# Shaping a minibinder against TELO2 interacting protein 2

Our target is TELO2 interacting protein 2 from the fish group Percomorphaceae, and the sequence we use may be just one domain of it.

Target: MSRCHDDVLRLVLTNMEAEQKVALRRVYASALPLMGVAVCRHLRQVERVVLGYLEVRDPPEETSRLKILEVLQITTRAAWPRVACRVAPLLRCLMKLLVAVDSDGELRLSVRQRLMDQASVCLQLLDACCHGDVQRLLQQVDSSCCSSEVLRCLATVIATPER

The site is a helical surface and an adjoining loop. Against it we set an 86-residue minibinder.

Starting binder: MSRRELRRELDEAIELFRQVPELRGLSPADFRARKAELRAQLEGIVDERYAPYLRRFDAARTEQEAQSVVLDLLFDFAMEVQRRSR

Co-folded model of the target and the binder:
């Protein structure tokens, strides 16, 4: 990516951090995955955008949160050495997302399923990024008070393979 | 704080987390009463280092807000347990 495109990306990310209007946030979030691995040049801003956007509902389709989960997957796959030091805040954010989405009675089943599936993919990528530290952390936590759907998402990371 | 004491606090935070969903669907009066009982449990878990969690819990107006507070505390304890095991 040229320096000019990189400056535009930096400005887009800066605007995303400040934007409060749901419709504009959705436009930004929809565009960000199209930048592909170029977003990895700005991992600190991307992290702040991810943390800030996953906390805010975007009904009824949840386009913003789904697209931001896609950005997290892109960055974790492409820049994993630099993401490993940020696993803790990302893990906490993803867990809060799973619990909130599962208990949100206004979400349509298909949208809830997509959000939970994409968050589960992010958890698997983060665990691979830190050589199983996510798995070990989650195994220390008794999640029996979590719903069966949250447990299903966590099981893909915490399950011990059969031998 | 010893590793044994930290594991005990983590287990207590997990137990508190299991109870937070009881706040769902309660009348305003029942919500306040049950939240006060949970608050007493939280106070028994947190020390000076984690005192801000009590303030966040007091400010919580919904089950989801209370759940977020307890989940943050639970992860703080779990991460510290993991850090000490390395």
């Amino acid at each position: 990516m040229s320096r000019c495109h990189d400056d535009v990306l930096r400005l887009v990310l800066t605007n995303m951090e400040a934007e409060q209007k749901v419709a504009l946030r959705r436009v930004y979030a929809s565009a960000l995955p199209l930048m592909g691995v170029a977003v990895c040049r700005h991992l600190r801003q991307v992290e702040r955008v991810v943390l800030g956007y996953l906390e805010v509902r975007d009904p009824p389709e949840e386009t913003s949160r789904l697209k931001i989960l896609e950005v997290l997957q892109i960055t974790t796959r492409a820049a994993w050495p630099r993401v490993a030091c940020r696993v803790a805040p990302l893990l906490r954010c993803l867990m809060k997302l799973l619990v909130a989405v599962d208990s949100d009675g206004e979400l349509r089943l298909s949208v809830r399923q997509r959000l939970m599936d994409q968050a589960s993919v992010c958890l698997q990528l983060l665990d691979a990024c830190c050589h199983g530290d996510v798995q070990r952390l989650l195994q220390q936590v008794d999640s029996s008070c979590c719903s069966s759907e949250v447990l299903r998402c966590l099981a893909t990371v915490i399950a011990t393979p059969e031998r | 704080m010893s590793r044994r004491e930290l594991r005990r606090e983590l287990d207590e935070a997990i137990e508190l987390f299991r109870q937070v969903p009881e706040l769902r669907g309660l009348s305003p009066a029942d919500f306040r009463a049950r939240k006060a009982e949970l608050r007493a449990q939280l106070e028994g878990i947190v020390d000076e280092r984690y005192a801000p969690y009590l303030r966040r819990f007091d400010a919580a107006r919904t089950e989801q807000e209370a759940q977020s507070v307890v989940l943050d505390l639970l992860f703080d304890f779990a991460m510290e347990v993991q850090r000490r095991s390395r």

At the outset, the binder's fourth helix lies across the target's Leu91, Met95 and Leu137, beside the positively charged Arg92 and Lys96. Its first helix meets the target loop from Val141 to Cys145.

Every structure and outcome we discuss is computed, with a model judging each interface in place of an experiment. Each candidate makes swaps in the running best and is compared with it.

## 1. Phe17Leu, Leu71Arg and Gln82Arg

We begin with three binder residues that rest against the target: Phe17 on Cys145, Leu71 on Met95 and Lys96, and Gln82 on Leu137.

This candidate underperforms badly in silico, and the model cannot place it reliably. Arginine at 71 may be repelled by the target's Lys96, but we cannot separate that from the other swaps.

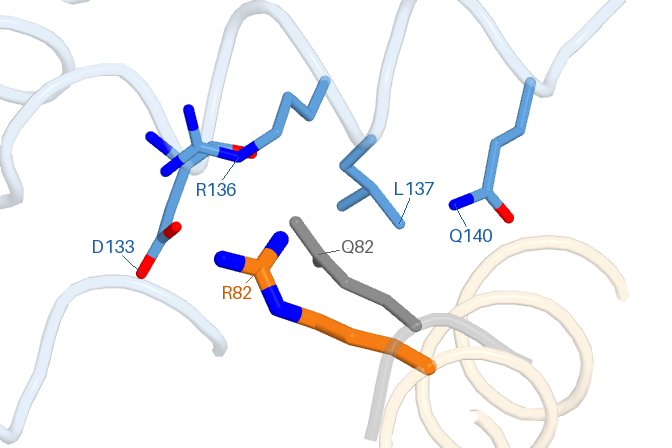
Gln82Arg near target Asp133, Arg136 and Leu137, designs superimposed, with the old side chain gray, the new one orange and target residues blue. These views use one predicted model apiece and draw its polar contacts as dashes; the text counts only contacts that most of the models share.

## 2. Arg18Phe, Leu71Glu and Phe75His

The binder's Arg18 forms a salt bridge with Asp142, hydrogen-bonds to Ser144 and touches Cys145. Leu71 covers Met95 and Lys96, while Phe75 nestles among Leu91, Met95, Leu137 and Leu138.

Again we see severe underperformance in silico, with no dependable pose. Losing a salt bridge could hurt, as could putting polar groups on a hydrophobic surface.

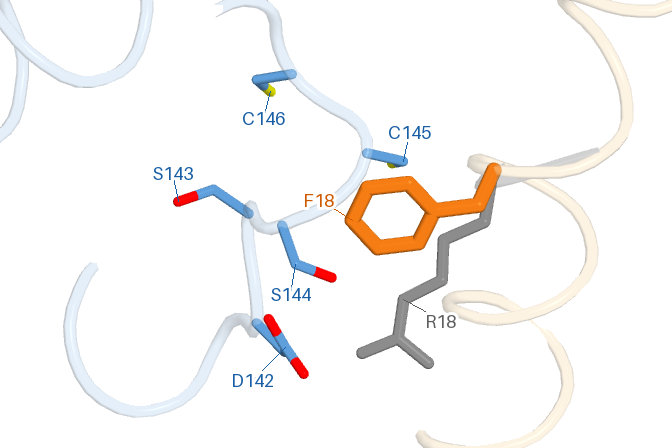
Arg18Phe beside target residues Asp142 to Cys146, designs superimposed.

## 3. Arg18Gln

Now Arg18, on the first helix, changes alone. Recall that it reaches the target's Asp142, Ser144 and Cys145.

The glutamine version underperforms in silico. It still touches Cys145 and hydrogen-bonds to Ser144, including its backbone, but a neutral amide cannot form the salt bridge. That missing charge is the likely cost.

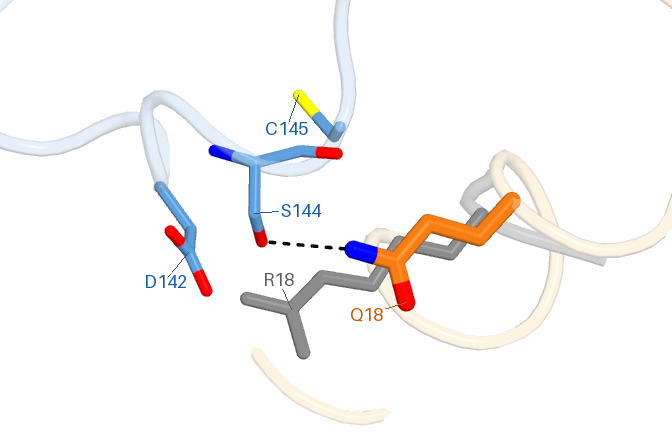
Arg18Gln with target Asp142, Ser144 and Cys145.

## 4. Asp76Tyr

On the binder's fourth helix, Asp76 pairs with the target's Arg92 in a salt bridge.

With tyrosine there, the design underperforms heavily in silico and has no trustworthy pose. A single swap is responsible, so we can infer that a small acid suits this spot beside Arg92 much better than a bulky neutral ring.

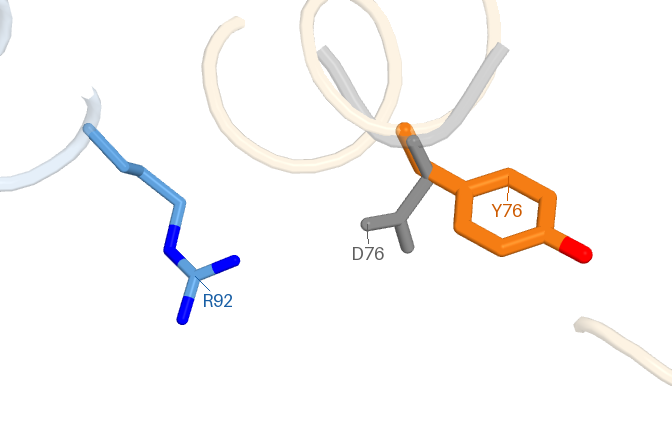
Asp76Tyr with target Arg92.

## 5. Gln64Tyr

The binder's Gln64 sits at the edge of the interface, just brushing Ala100 and Ser103.

In silico, the result is essentially a tie, and we keep the starting design. The tyrosine leans on Ala100 and binder Ser68 meets Lys96, but binder Gln67 leaves Val99. Gains and losses may simply cancel.

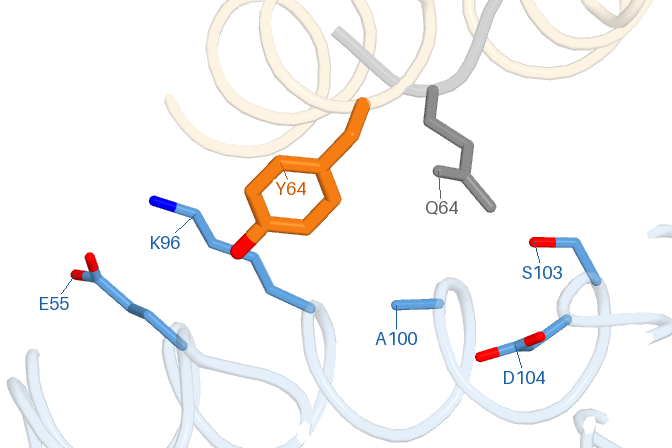
Gln64Tyr near target Lys96, Ala100, Ser103 and Asp104.

## 6. Arg56Tyr, Leu71Ala and Ala78Gly

Arg56, on the third helix, sits near the like charge of the target's Lys96. Leu71 lies on Met95 and Lys96, and Ala78 only grazes Leu137, Gln140 and Val141.

The trio underperforms by a wide margin in silico, leaving the pose uncertain. Alanine removes hydrophobic bulk and glycine tends to loosen a helix, so either might outweigh any relief from repulsion.

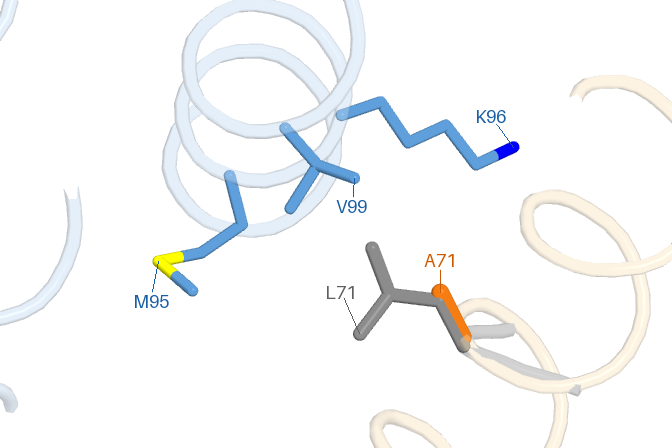
Leu71Ala against target Met95, Lys96 and Val99, designs superimposed.

## 7. Phe17Val, Arg56Met and Phe75Glu

Here we replace Phe17, which touches the target's Cys145, and Arg56, which neighbors Lys96. We also replace Phe75, in the patch around Leu91, Met95 and Leu137.

No convincing complex emerges from this candidate, which underperforms sharply in silico. Burying glutamate among nonpolar side chains is a plausible cause, though it is not tested alone.

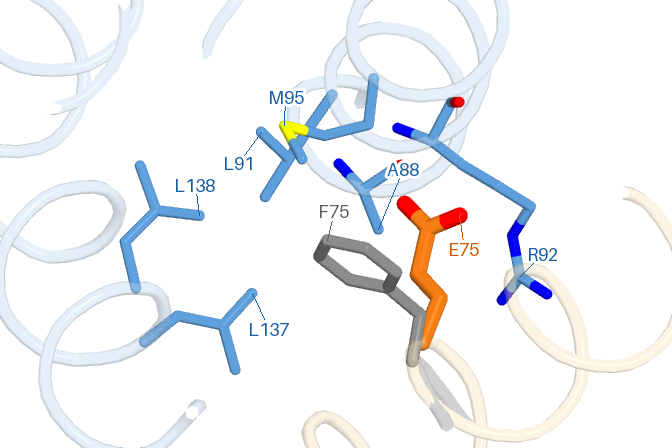
Phe75Glu among target Leu91, Met95, Leu137 and Leu138, designs superimposed.

## 8. Arg24Gln, Gln64Trp and Ser68Tyr

These binder positions make only glancing contact: the loop residue Arg24 with Ser103, Gln64 with Ala100 and Ser103, and Ser68 with Lys96.

Together the swaps underperform markedly in silico, and the binder's placement is unclear. Two large rings might crowd the target helix, but the contacts do not settle it.

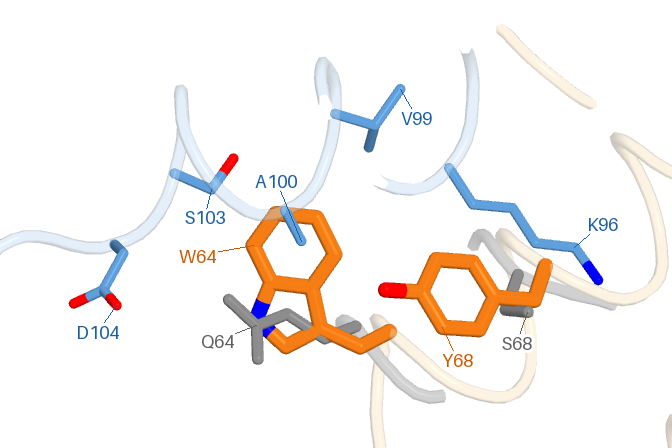
Gln64Trp and Ser68Tyr near target Lys96, Val99, Ala100 and Ser103.

## 9. Ala78Met

We return to the binder's Ala78, whose methyl group scarcely reaches Leu137, Gln140 and Val141.

Methionine outperforms it by a large margin in silico, and this becomes the running best. Met78 settles against Leu137, Leu138 and Val141, with a backbone hydrogen bond to Gln140. Binder Leu74 lets go of Val141, but Leu71 gains Val99, Phe75 gains Ala88 and Val81 gains Gln140. The long, flexible side chain probably fills a hydrophobic space that alanine leaves empty.

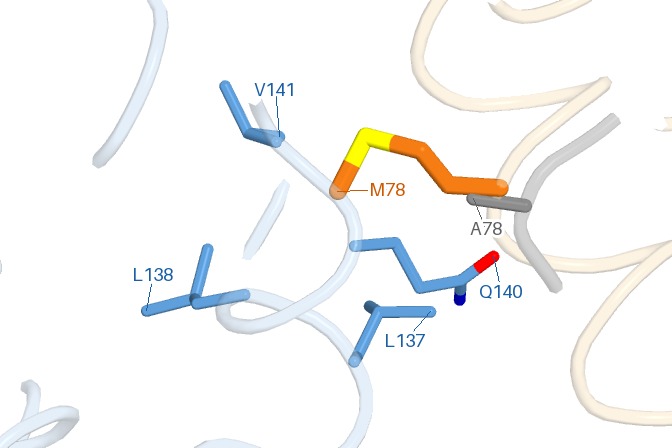
Ala78Met with target Leu137, Leu138, Gln140 and Val141.

## 10. Phe17Tyr, Arg18Tyr and Tyr53Phe

With Met78 in place, binder Phe17 touches Val99 and Cys145, and Arg18 engages Asp142 and Ser144. Tyr53 lightly skims Arg92.

This set strongly underperforms the running best in silico and yields no reliable pose. Losing the charge at 18 would fit candidate 3, although either of the other swaps could contribute.

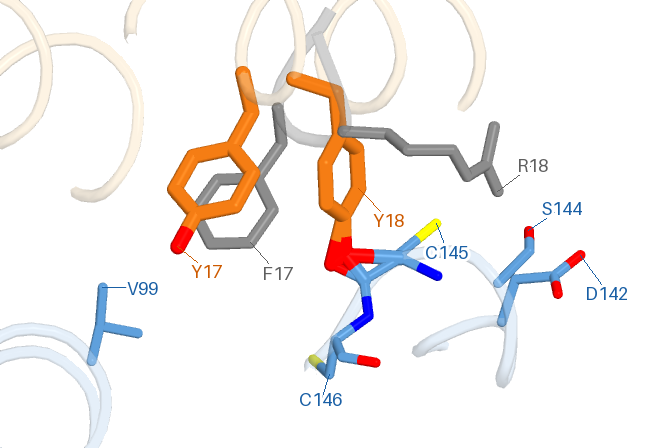
Arg18Tyr and Phe17Tyr near target Val99, Asp142, Ser144 and Cys145.

## 11. Phe75Leu

At the center of the interface, the binder's Phe75 now contacts Ala88, Leu91, Arg92 and Leu137.

The leucine candidate outperforms in silico, so we carry it forward with Met78. Leu75 lies against Arg92 and Met95, and binder Arg86 regains its starting salt bridge with Asp133. Unlike histidine or glutamate, leucine keeps the position nonpolar, and its smaller size may let the helix seat better beside Met78.

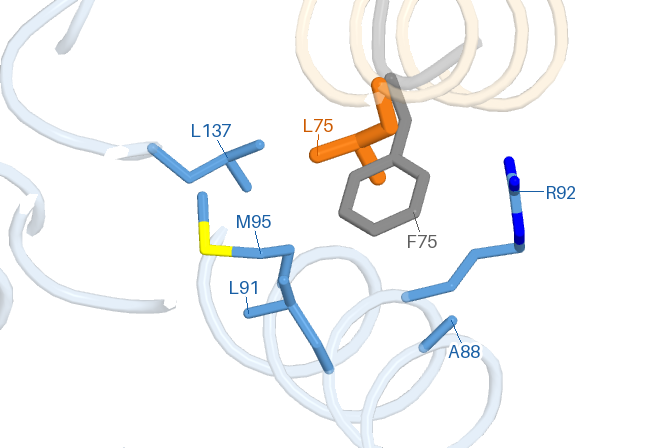
Phe75Leu with target Ala88, Leu91, Arg92, Met95 and Leu137.

## 12. Ile14Lys, Glu63Phe and Met79Phe

The binder's Ile14 currently touches Cys145, Glu63 has no consistent partner, and Met79 rests on Ala88 and Leu137.

In silico this combination outperforms the running best, and all three swaps stay. Lys14 keeps Cys145 and hydrogen-bonds to the backbone of Gln140. Phe63 meets Ser103, and Phe79 extends its reach to Leu91. Elsewhere, binder Gln67 picks up Val99 and a hydrogen bond to Ser103, Ser68 hydrogen-bonds to Lys96, and Arg18 leaves Cys145. Broader coverage probably helps, but no single swap can take the credit.

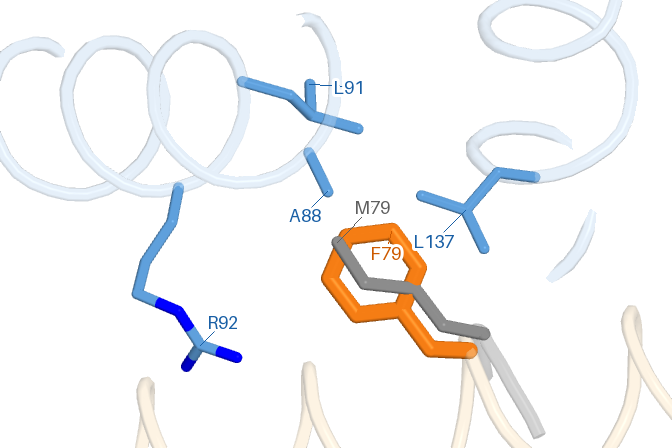
Met79Phe with target Ala88, Leu91, Arg92 and Leu137.

## 13. Arg24Tyr, Asp72Trp and Val81Thr

Binder Arg24 hardly touches Ser103, and Val81 leans on Gln140. Asp72 forms salt bridges with Arg92 and Lys96, plus a backbone hydrogen bond to Arg92.

The candidate underperforms drastically in silico. The modelled binder moves to another surface, with Tyr24 on the target's Lys21, Trp72 on Ala31 and Leu34, and Thr81 on Cys4. Losing the acid at 72 may release it from the original site, though that swap is not isolated.

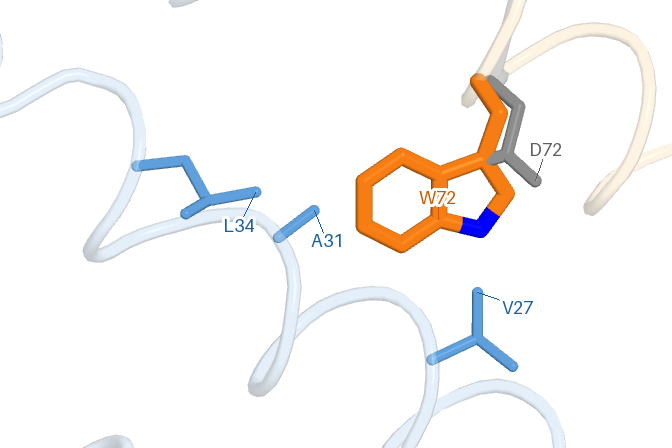
Asp72Trp with target Val27, Ala31 and Leu34, designs superimposed.

## 14. Phe17Ala

The ring of binder Phe17 spans Val99 on a target helix and Cys145 on the loop.

Trimming it gives a design that underperforms in silico. Ala17 keeps only Cys145, and new contacts from binder Lys14 to Asp142 and Leu74 to Cys145 do not compensate. The ring's reach to Val99 seems to matter.

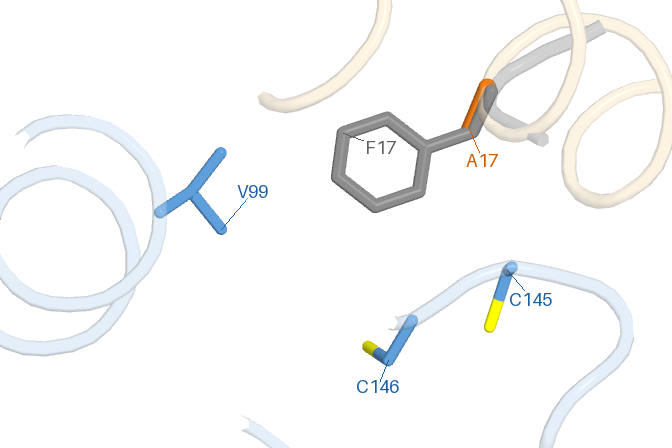
Phe17Ala with target Val99, Cys145 and Cys146.

## 15. Lys14Pro

Within the first helix, binder Lys14 touches Cys145 and hydrogen-bonds to the backbone of Gln140.

Proline here greatly underperforms in silico. It contacts Val141 and Cys145, but the hydrogen bond is gone. Binder Met78 also slips from Gln140 toward Leu138, and Arg18 shifts from Ser144 to Cys145. Proline lacks a backbone amide hydrogen, so it may distort the helix and disturb these neighbors.

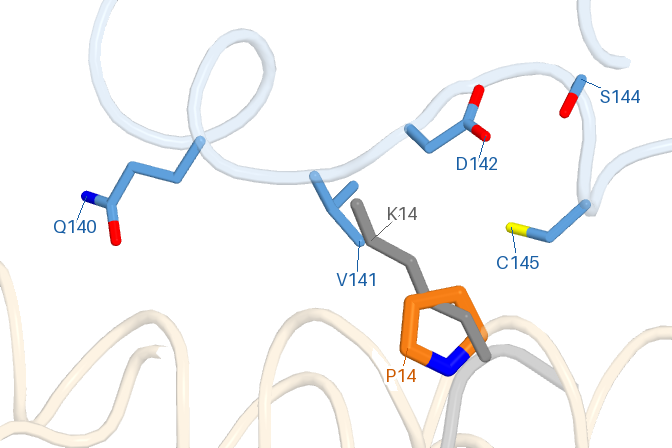
Lys14Pro with target Gln140, Val141, Asp142, Ser144 and Cys145.

## What this target wants

Our overall best is candidate 12, carrying Ile14Lys, Glu63Phe, Phe75Leu, Ala78Met and Met79Phe. It far outperforms the start in silico, with a confidently predicted interface.

Final binder: MSRRELRRELDEAKELFRQVPELRGLSPADFRARKAELRAQLEGIVDERYAPYLRRFDAARTFQEAQSVVLDLLLDFMFEVQRRSR

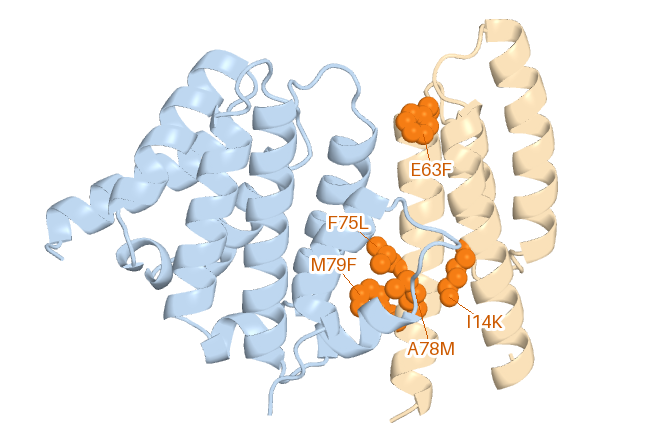
The final complex, with the target pale blue, the binder pale orange and side chains that differ from the start as orange spheres.

The predictions favor a nonpolar stripe along the binder's fourth helix. The clearest gains are methionine at 78, against the target's Leu137 and Val141, and leucine at 75, against Met95 and Arg92. Leu71 and Phe79 extend that stripe, though neither is tested alone. Beside it, the models favor acids at 72 and 76 facing the target's Arg92 and Lys96, with the firmer evidence for Asp76.

On the first helix, they favor a phenylalanine at 17 spanning Val99 and Cys145. They also prefer arginine to glutamine at 18, although its salt bridge to Asp142 is absent from the final model. Lys14 and Phe63 belong to a favorable combination, but their separate value is unknown.

The predictions argue against proline at 14, alanine at 17 and replacing the acid at 76 with a bulky ring. More tentatively, since these swaps come only in groups, they discourage polar or charged side chains at 71 and 75, tryptophan at 72, and large rings at both 64 and 68.